The target was Abortive infection protein-like C-terminal domain-containing protein, from Micrococcales: MGNRCVGVLEALSAHVYDPAVHCPPGATVPPVDRTDIRIGAYIDQRLPGKSNEELRGLTKKASALSHKMKHSPKADRTTTGITADAVILLANILRRLEDG

The starting binder was a nanobody, numbered sequentially along its chain: QVQLVESGGGLVQAGGSLRLSCAASGRTDSIRLMGWFRQAPGKEREFVAAINWRSGYTYYADSVKGRFTISRDNAKNTVYLQMNSLKPEDTAVYYCAALLGPRPGRSNSEYYDYWGQGTQVTVSS

A model of the two together, with the target as the first chain:
Amino acid sequence: MGNRCVGVLEALSAHVYDPAVHCPPGATVPPVDRTDIRIGAYIDQRLPGKSNEELRGLTKKASALSHKMKHSPKADRTTTGITADAVILLANILRRLEDG
Amino acid sequence: QVQLVESGGGLVQAGGSLRLSCAASGRTDSIRLMGWFRQAPGKEREFVAAINWRSGYTYYADSVKGRFTISRDNAKNTVYLQMNSLKPEDTAVYYCAALLGPRPGRSNSEYYDYWGQGTQVTVSS
Repeated sequence: MGNRCVGVLEALSAHVYDPAVHCPPGATVPPVDRTDIRIGAYIDQRLPGKSNEELRGLTKKASALSHKMKHSPKADRTTTGITADAVILLANILRRLEDG
Repeated sequence: QVQLVESGGGLVQAGGSLRLSCAASGRTDSIRLMGWFRQAPGKEREFVAAINWRSGYTYYADSVKGRFTISRDNAKNTVYLQMNSLKPEDTAVYYCAALLGPRPGRSNSEYYDYWGQGTQVTVSS
């Protein structure tokens, strides 16, 4: 479960994150395993303004939970299951933003 | 519609420290990233440090890593640049810059939308 979530998060991050857009010129690009930072930057750019506050917040929290769990392998079954669902939700949200 | 005001510059001896501040005002709700640049006489403006406004993630130029620390105070809409172990090569005008949220169809080649007036930092040997 954990390795599959890591692979999915990194694939989602690589798909939406563009260093030319999301990384300041002259700076080192955030590491590929900081998917929370990479996806968060995309979300901030794609979902601007107060009208998107709830959706942006939901998406960023799903990303943050998923990132936190890949570094906390001793979580109980309930938390692990909810985190897997959060990864799926994140993937679906990002797919819909891309199609829109 | 965003105003950036730098403060904290001055003259300091090599090895010393200074703390720069950049207060943002106006329509700050769309700020994505705040950063510091510097420009020495006869040189191009160069990136120093930046902080992601919402996440707090920090970026640094290699020349300042380990010596400079960028931080933020969201309650005051202010970013700080703590500069330690200053060298004469750090002498420059330091500018604060802000990147706001995107507009539909806008090219991402236009990175920073607002700039401060600059504050002089002079490091004597």

The site combined a proline-rich target loop, around Pro24, with a helical surface bearing Asp44, Gln45 and Arg56. All structures and outcomes here were computed predictions, not measurements. Each variant carried substitutions in the baseline, the best binder so far.

The first variant was Arg32→His + Arg54→Trp + Ser55→Arg. Arg32 had rested against target Asp44 and Gln45, Arg54 lay near target Arg56, and Ser55 grazed target Ile37. The predicted effect was to weaken binding greatly. No reliable pose emerged to explain why.

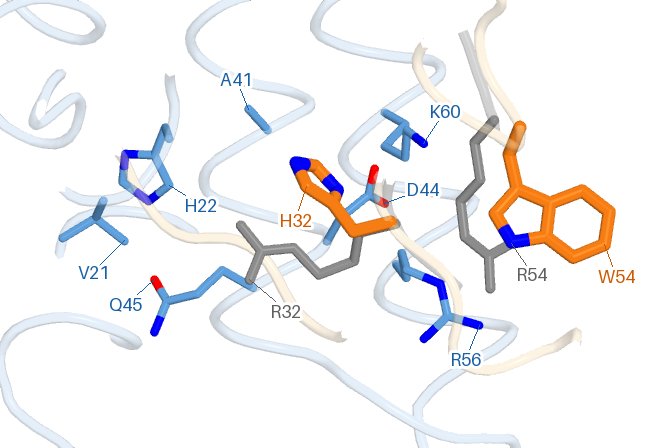
Arg32→His and Arg54→Trp on the baseline pose, with old side chains gray, new ones orange, and target residues including Asp44 and Arg56 blue. The close-ups each come from a single predicted structure, whose polar contacts are dashed; the description keeps to bonds found in a majority of the models.

Arg32→His + Ser55→Arg altered the same contacts but retained Arg54. This variant was likely to bind far less avidly than the baseline. It too lacked a dependable pose, so tryptophan was not required for the loss.

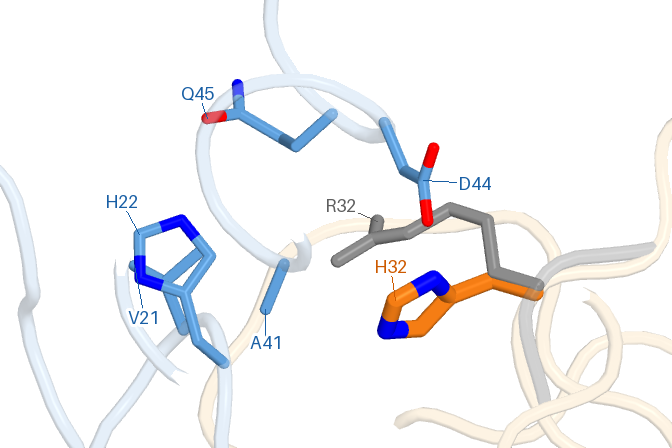
Arg32→His on the baseline pose, beside target Asp44 and Gln45.

In Asp29→Asn + Pro102→Gly + Tyr111→His, the main contact belonged to CDR3's Tyr111, which hydrogen-bonded to the target's Val21 backbone and lay against Pro24 and Pro25. With these installed, the binder was predicted to be far inferior. Its placement was uncertain; a smaller ring or more flexible loop may have contributed.

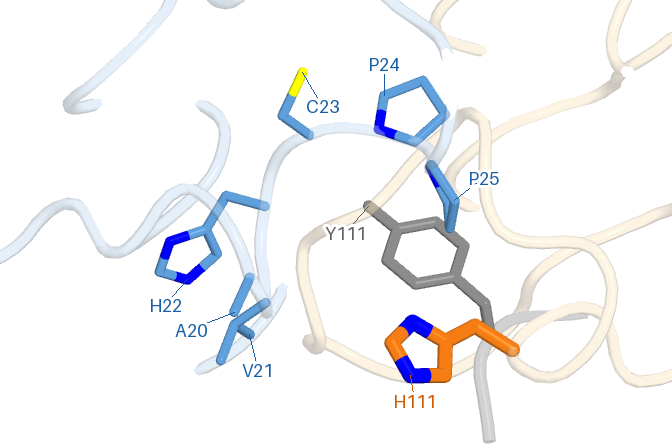
Tyr111→His on the baseline pose, beside target Val21 and Pro24.

Tyr57→Phe + Asn108→His + Tyr111→Phe removed hydroxyls from Tyr111 and from Tyr57, which touched target Pro30 and Ile37. Asn108 had no steady partner. The model indicated a much weaker interface. No pose was convincing, though phenylalanine could not have supplied tyrosine's side-chain hydrogen bond.

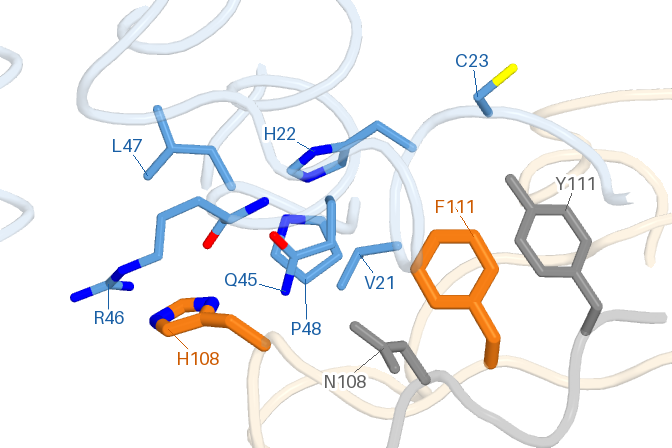
Tyr111→Phe and Asn108→His on the baseline pose, with target Val21 and Gln45.

Tyr57→Asn + Tyr59→Arg + Pro102→Arg replaced both contacting CDR2 tyrosines, of which Tyr59 had covered target Cys23, Pro24, Ala27 and Pro30. The computed effect was far weaker binding, with no settled pose. Aromatic rings pack well against proline, so losing them plausibly mattered.

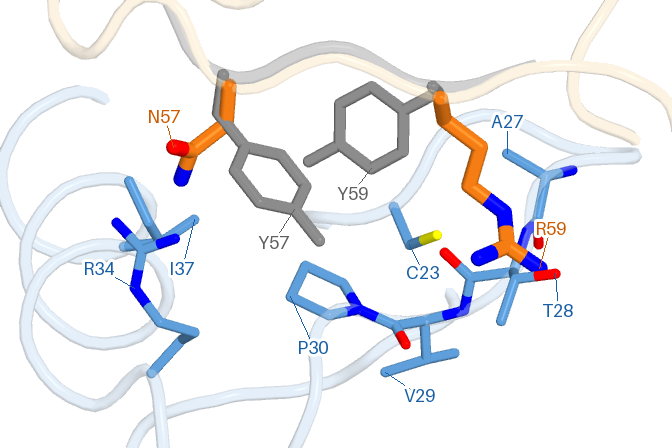
Tyr59→Arg and Tyr57→Asn on the baseline pose, beside target Pro30 and Ile37.

Ala50→Ser + Ser55→Ile + Tyr111→Ile changed Tyr111 and two residues that brushed target Pro24 and Ile37, respectively. The variant was expected to bind much less avidly. It could not be placed reliably, perhaps for want of the tyrosine.

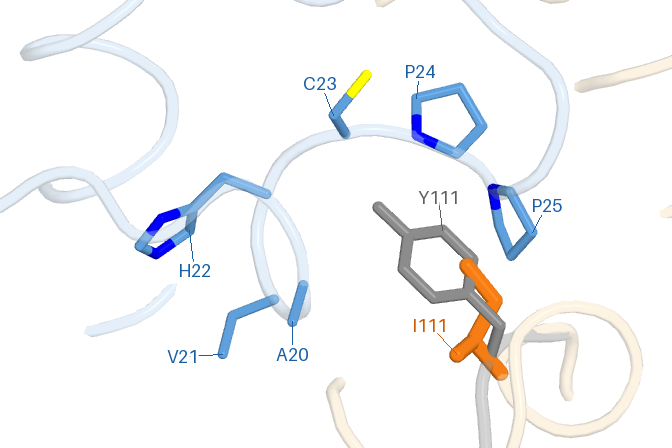
Tyr111→Ile on the baseline pose, beside target Val21 and Pro25.

In Leu33→Thr + Tyr59→His + Pro102→Arg, the first two residues had pressed against target Pro24, while Pro102 skimmed target Gln45 and Pro48. The resulting binder was predicted to be far inferior. Its pose was unresolved, but polar replacements probably suited the nonpolar loop poorly.

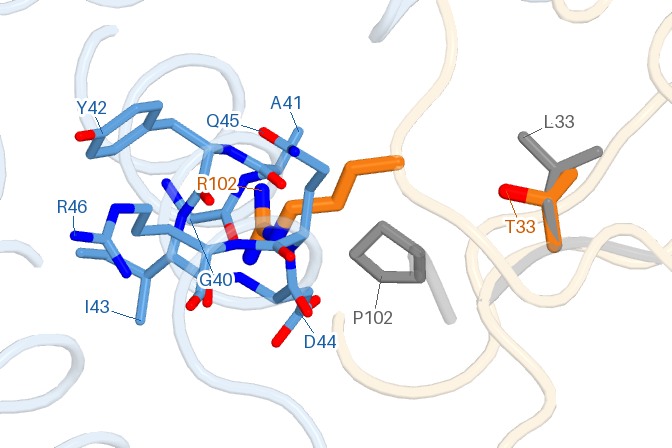
Pro102→Arg and Leu33→Thr on the baseline pose, with target Asp44 and Gln45.

Arg32→Trp + Tyr59→Lys changed one residue facing target Asp44 and another facing the proline-rich loop. The modelled interface weakened sharply. Without a trustworthy pose, added bulk and altered charge could not be separated as causes.

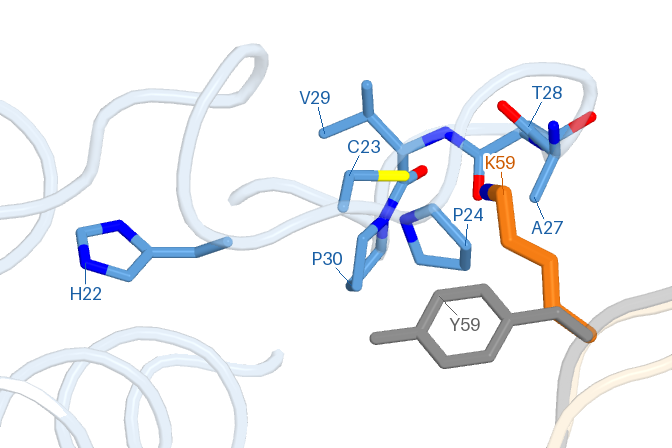
Tyr59→Lys on the baseline pose, beside target Pro24 and Ala27.

Arg32→His + Arg54→Glu + Asn108→Asp replaced the arginines near target Asp44 and Arg56, plus a residue without steady contacts. The predicted effect was to strengthen binding greatly, and this became the baseline. Glu54 formed a salt bridge with target Arg56, His32 preserved the earlier packing, and binder Asp29 gained hydrogen bonds to the target backbone at Gly49 and Lys50. Turning repulsion into attraction probably helped, although no substitution was tested alone.

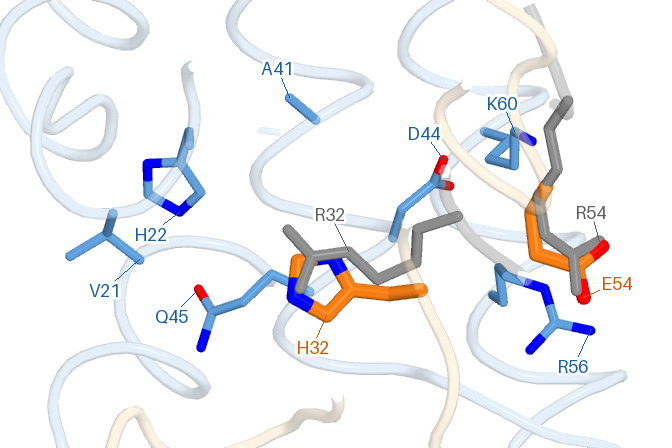
Arg54→Glu and Arg32→His, beside target Asp44, Gln45 and Arg56.

Glu54→Trp + Ser55→Arg replaced that glutamate and a serine now hydrogen-bonded to target Asp44. The variant was likely to bind far less avidly. No clear pose remained, possibly because two polar side-chain contacts disappeared together.

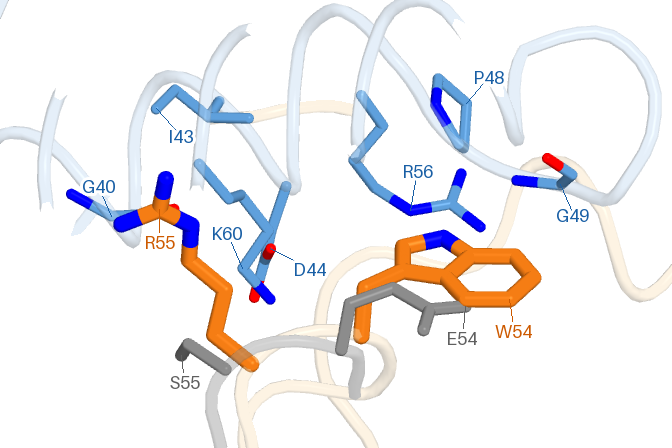
Ser55→Arg and Glu54→Trp on the baseline pose, beside target Asp44 and Arg56.

Glu54→Trp + Asp108→Pro again replaced target Arg56's partner, along with an aspartate lacking steady contacts. With these installed, the binder was predicted to be superior, and both were carried forward. Trp54 spread across target Asp44, Pro48, Gly49 and Arg56, its backbone hydrogen-bonding to Asp44. Broad packing may have compensated for the salt bridge, while Pro108, only grazing target Pro25, may have stiffened CDR3.

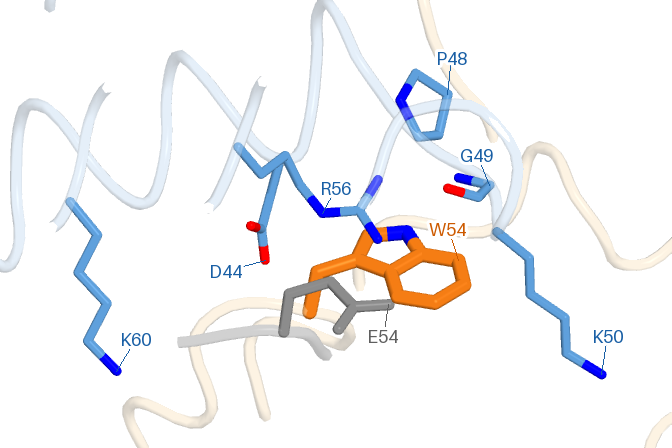
Glu54→Trp, beside target Asp44, Pro48, Gly49 and Arg56.

His32→Phe + Leu33→Met + Leu99→Asn changed residues touching target Asp44, Pro24 and, faintly, Val21, respectively. The model left the interface about as strong, and the baseline stayed. Phe32 additionally reached target His22, Met33 still met Pro24, and Asn99 had no steady partner. Largely conserved packing probably explained the tolerance.

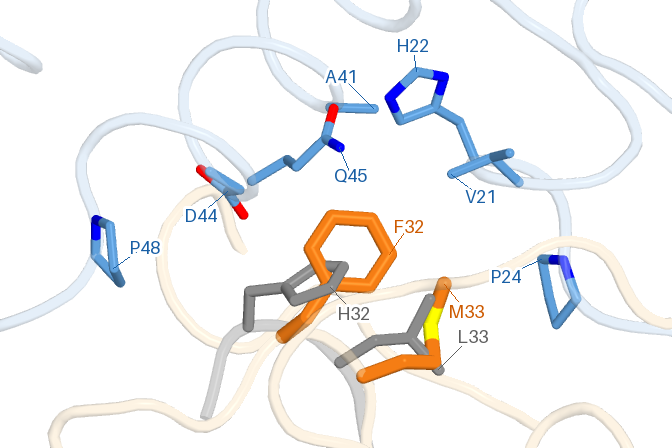
His32→Phe and Leu33→Met, beside target His22, Pro24 and Asp44.

Leu33→Ile + Tyr59→Met + Tyr111→Phe altered three residues surrounding target Pro24. The computed effect was to weaken binding. All still touched Pro24, but Met59 did not reach target Pro30, and Phe111 lacked the hydrogen bond to target Val21. Hydrophobicity alone apparently did not replace what the original residues offered.

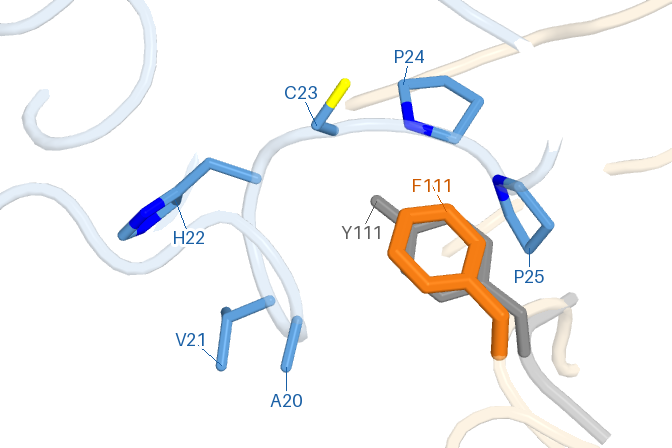
Tyr111→Phe, beside target Val21, Cys23 and Pro24.

In Leu33→Met + Ser55→Arg + Leu99→Arg, the serine had touched target Gly40 and bonded to Asp44, while the leucines met target Pro24 and, faintly, Val21. The variant was expected to bind more avidly and became the baseline. Arg55 kept the backbone bond to Asp44, lay against target Lys60 and hydrogen-bonded to target Thr59. Its reach may have helped, but Arg55 had also appeared in large losses, so any benefit seemed to depend on context.

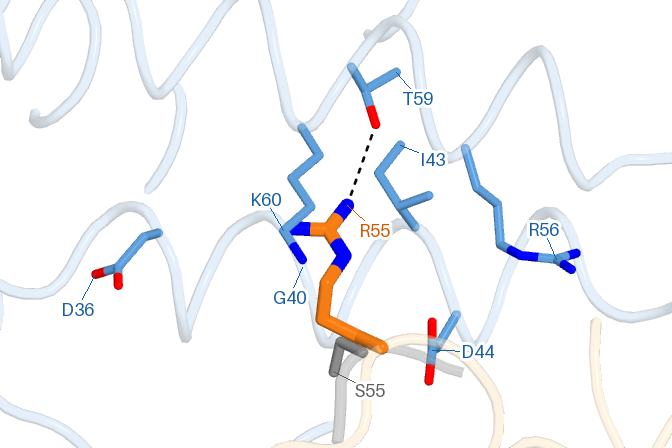
Ser55→Arg, beside target Asp44, Thr59 and Lys60.

Asp29→Ser + Tyr59→Asn + Arg99→Gln followed. Asp29 had shared a backbone hydrogen bond with target Gly49, Tyr59 covered target Pro24 and Ala27, and Arg99 brushed target Val21. The binder was predicted to be far inferior. It had no credible pose, and losing Tyr59's ring was again a possible cause.

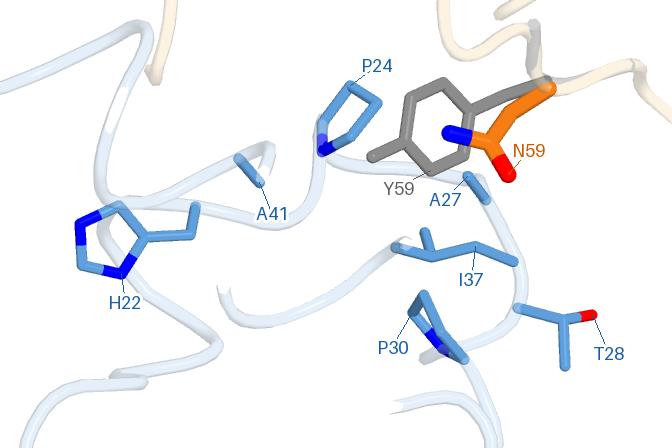
Tyr59→Asn on the baseline pose, beside target Pro24 and Ala27.

Trp54→Arg + Arg55→Ser + Pro102→Phe changed the residues against target Arg56 and Lys60, plus a proline whose backbone bonded to target Gln45. The model indicated a much weaker interface. Arg54 packed less broadly and faced Arg56's positive charge, while the bonds to target Thr59 and Gln45 vanished. New CDR3 bonds to target Ala20 and Val21 apparently could not compensate.

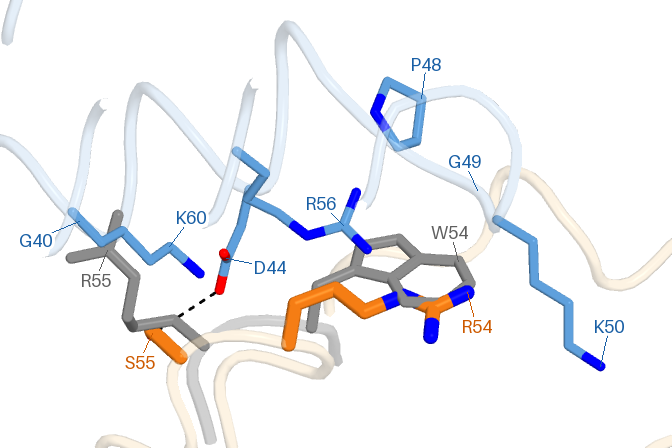
Trp54→Arg and Arg55→Ser, beside target Asp44, Arg56 and Lys60.

His32→Arg + Met33→Leu + Trp54→Arg restored starting residues opposite target Gln45, Pro24 and Arg56, respectively. The predicted effect was far weaker binding. No pose was secure, but renewed repulsion from Arg56 was a reasonable suspect.

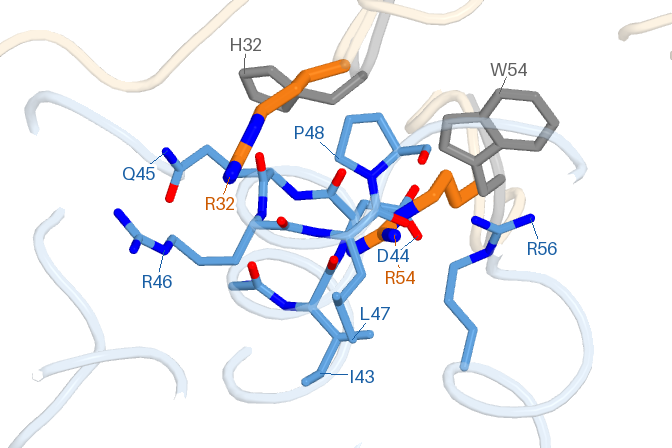
Trp54→Arg and His32→Arg on the baseline pose, beside target Asp44 and Arg56.

Ile31→Thr + Asn52→Pro replaced residues that skimmed target Pro48 and rested on target Ala41, respectively. The variant was likely to bind far less avidly. The backbones of binder Trp53 and Trp54 lost their bonds to target Asp44, as did Asp29 to target Gly49. Proline restricts backbone geometry and may have distorted CDR2.

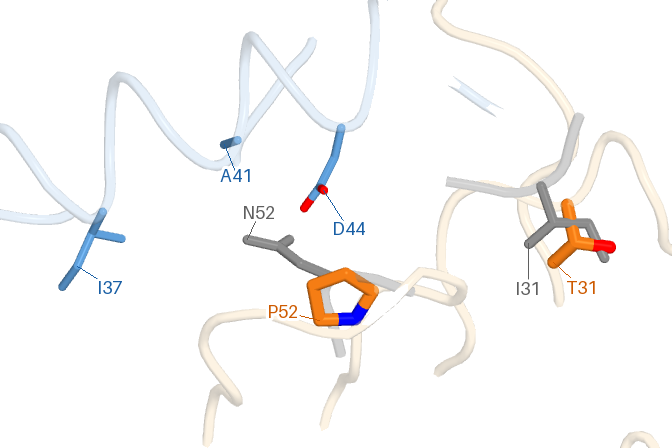
Asn52→Pro and Ile31→Thr, with target Ile37, Ala41 and Asp44.

The best design overall, predicted to bind far better than the start, carried Arg32→His + Leu33→Met + Arg54→Trp + Ser55→Arg + Leu99→Arg + Asn108→Pro: QVQLVESGGGLVQAGGSLRLSCAASGRTDSIHMMGWFRQAPGKEREFVAAINWWRGYTYYADSVKGRFTISRDNAKNTVYLQMNSLKPEDTAVYYCAARLGPRPGRSPSEYYDYWGQGTQVTVSS

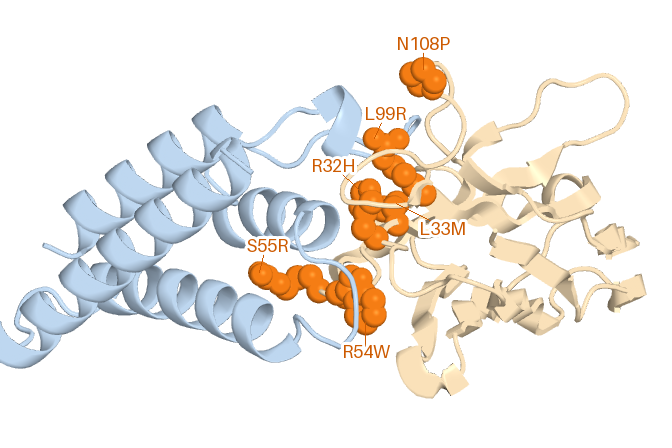
The final complex, with the target pale blue, the binder pale orange and changed side chains as orange spheres.

Against this target, the predictions favored gripping both parts of the site. At the proline-rich loop, they favored binder Tyr59 and Tyr111, the latter also hydrogen-bonding to target Val21, supported by Phe47 and by leucine or methionine at 33. Every variant replacing either tyrosine fared worse, though always alongside other substitutions.

At the helical surface, they favored a CDR2 backbone whose positions 53 to 55 could bond to target Asp44, with binder Asp29 and Pro102 adding backbone bonds to target Gly49 and Gln45. Binder position 54 suited glutamate or a broad tryptophan ring opposite target Arg56, and 32 accepted histidine or phenylalanine. Trp54 succeeded only alongside Pro108, and Arg55 only when Met33 and Arg99 joined them. The predictions argued against positive charge at 54, proline at 52, and exchanging the loop-facing tyrosines for smaller or charged side chains.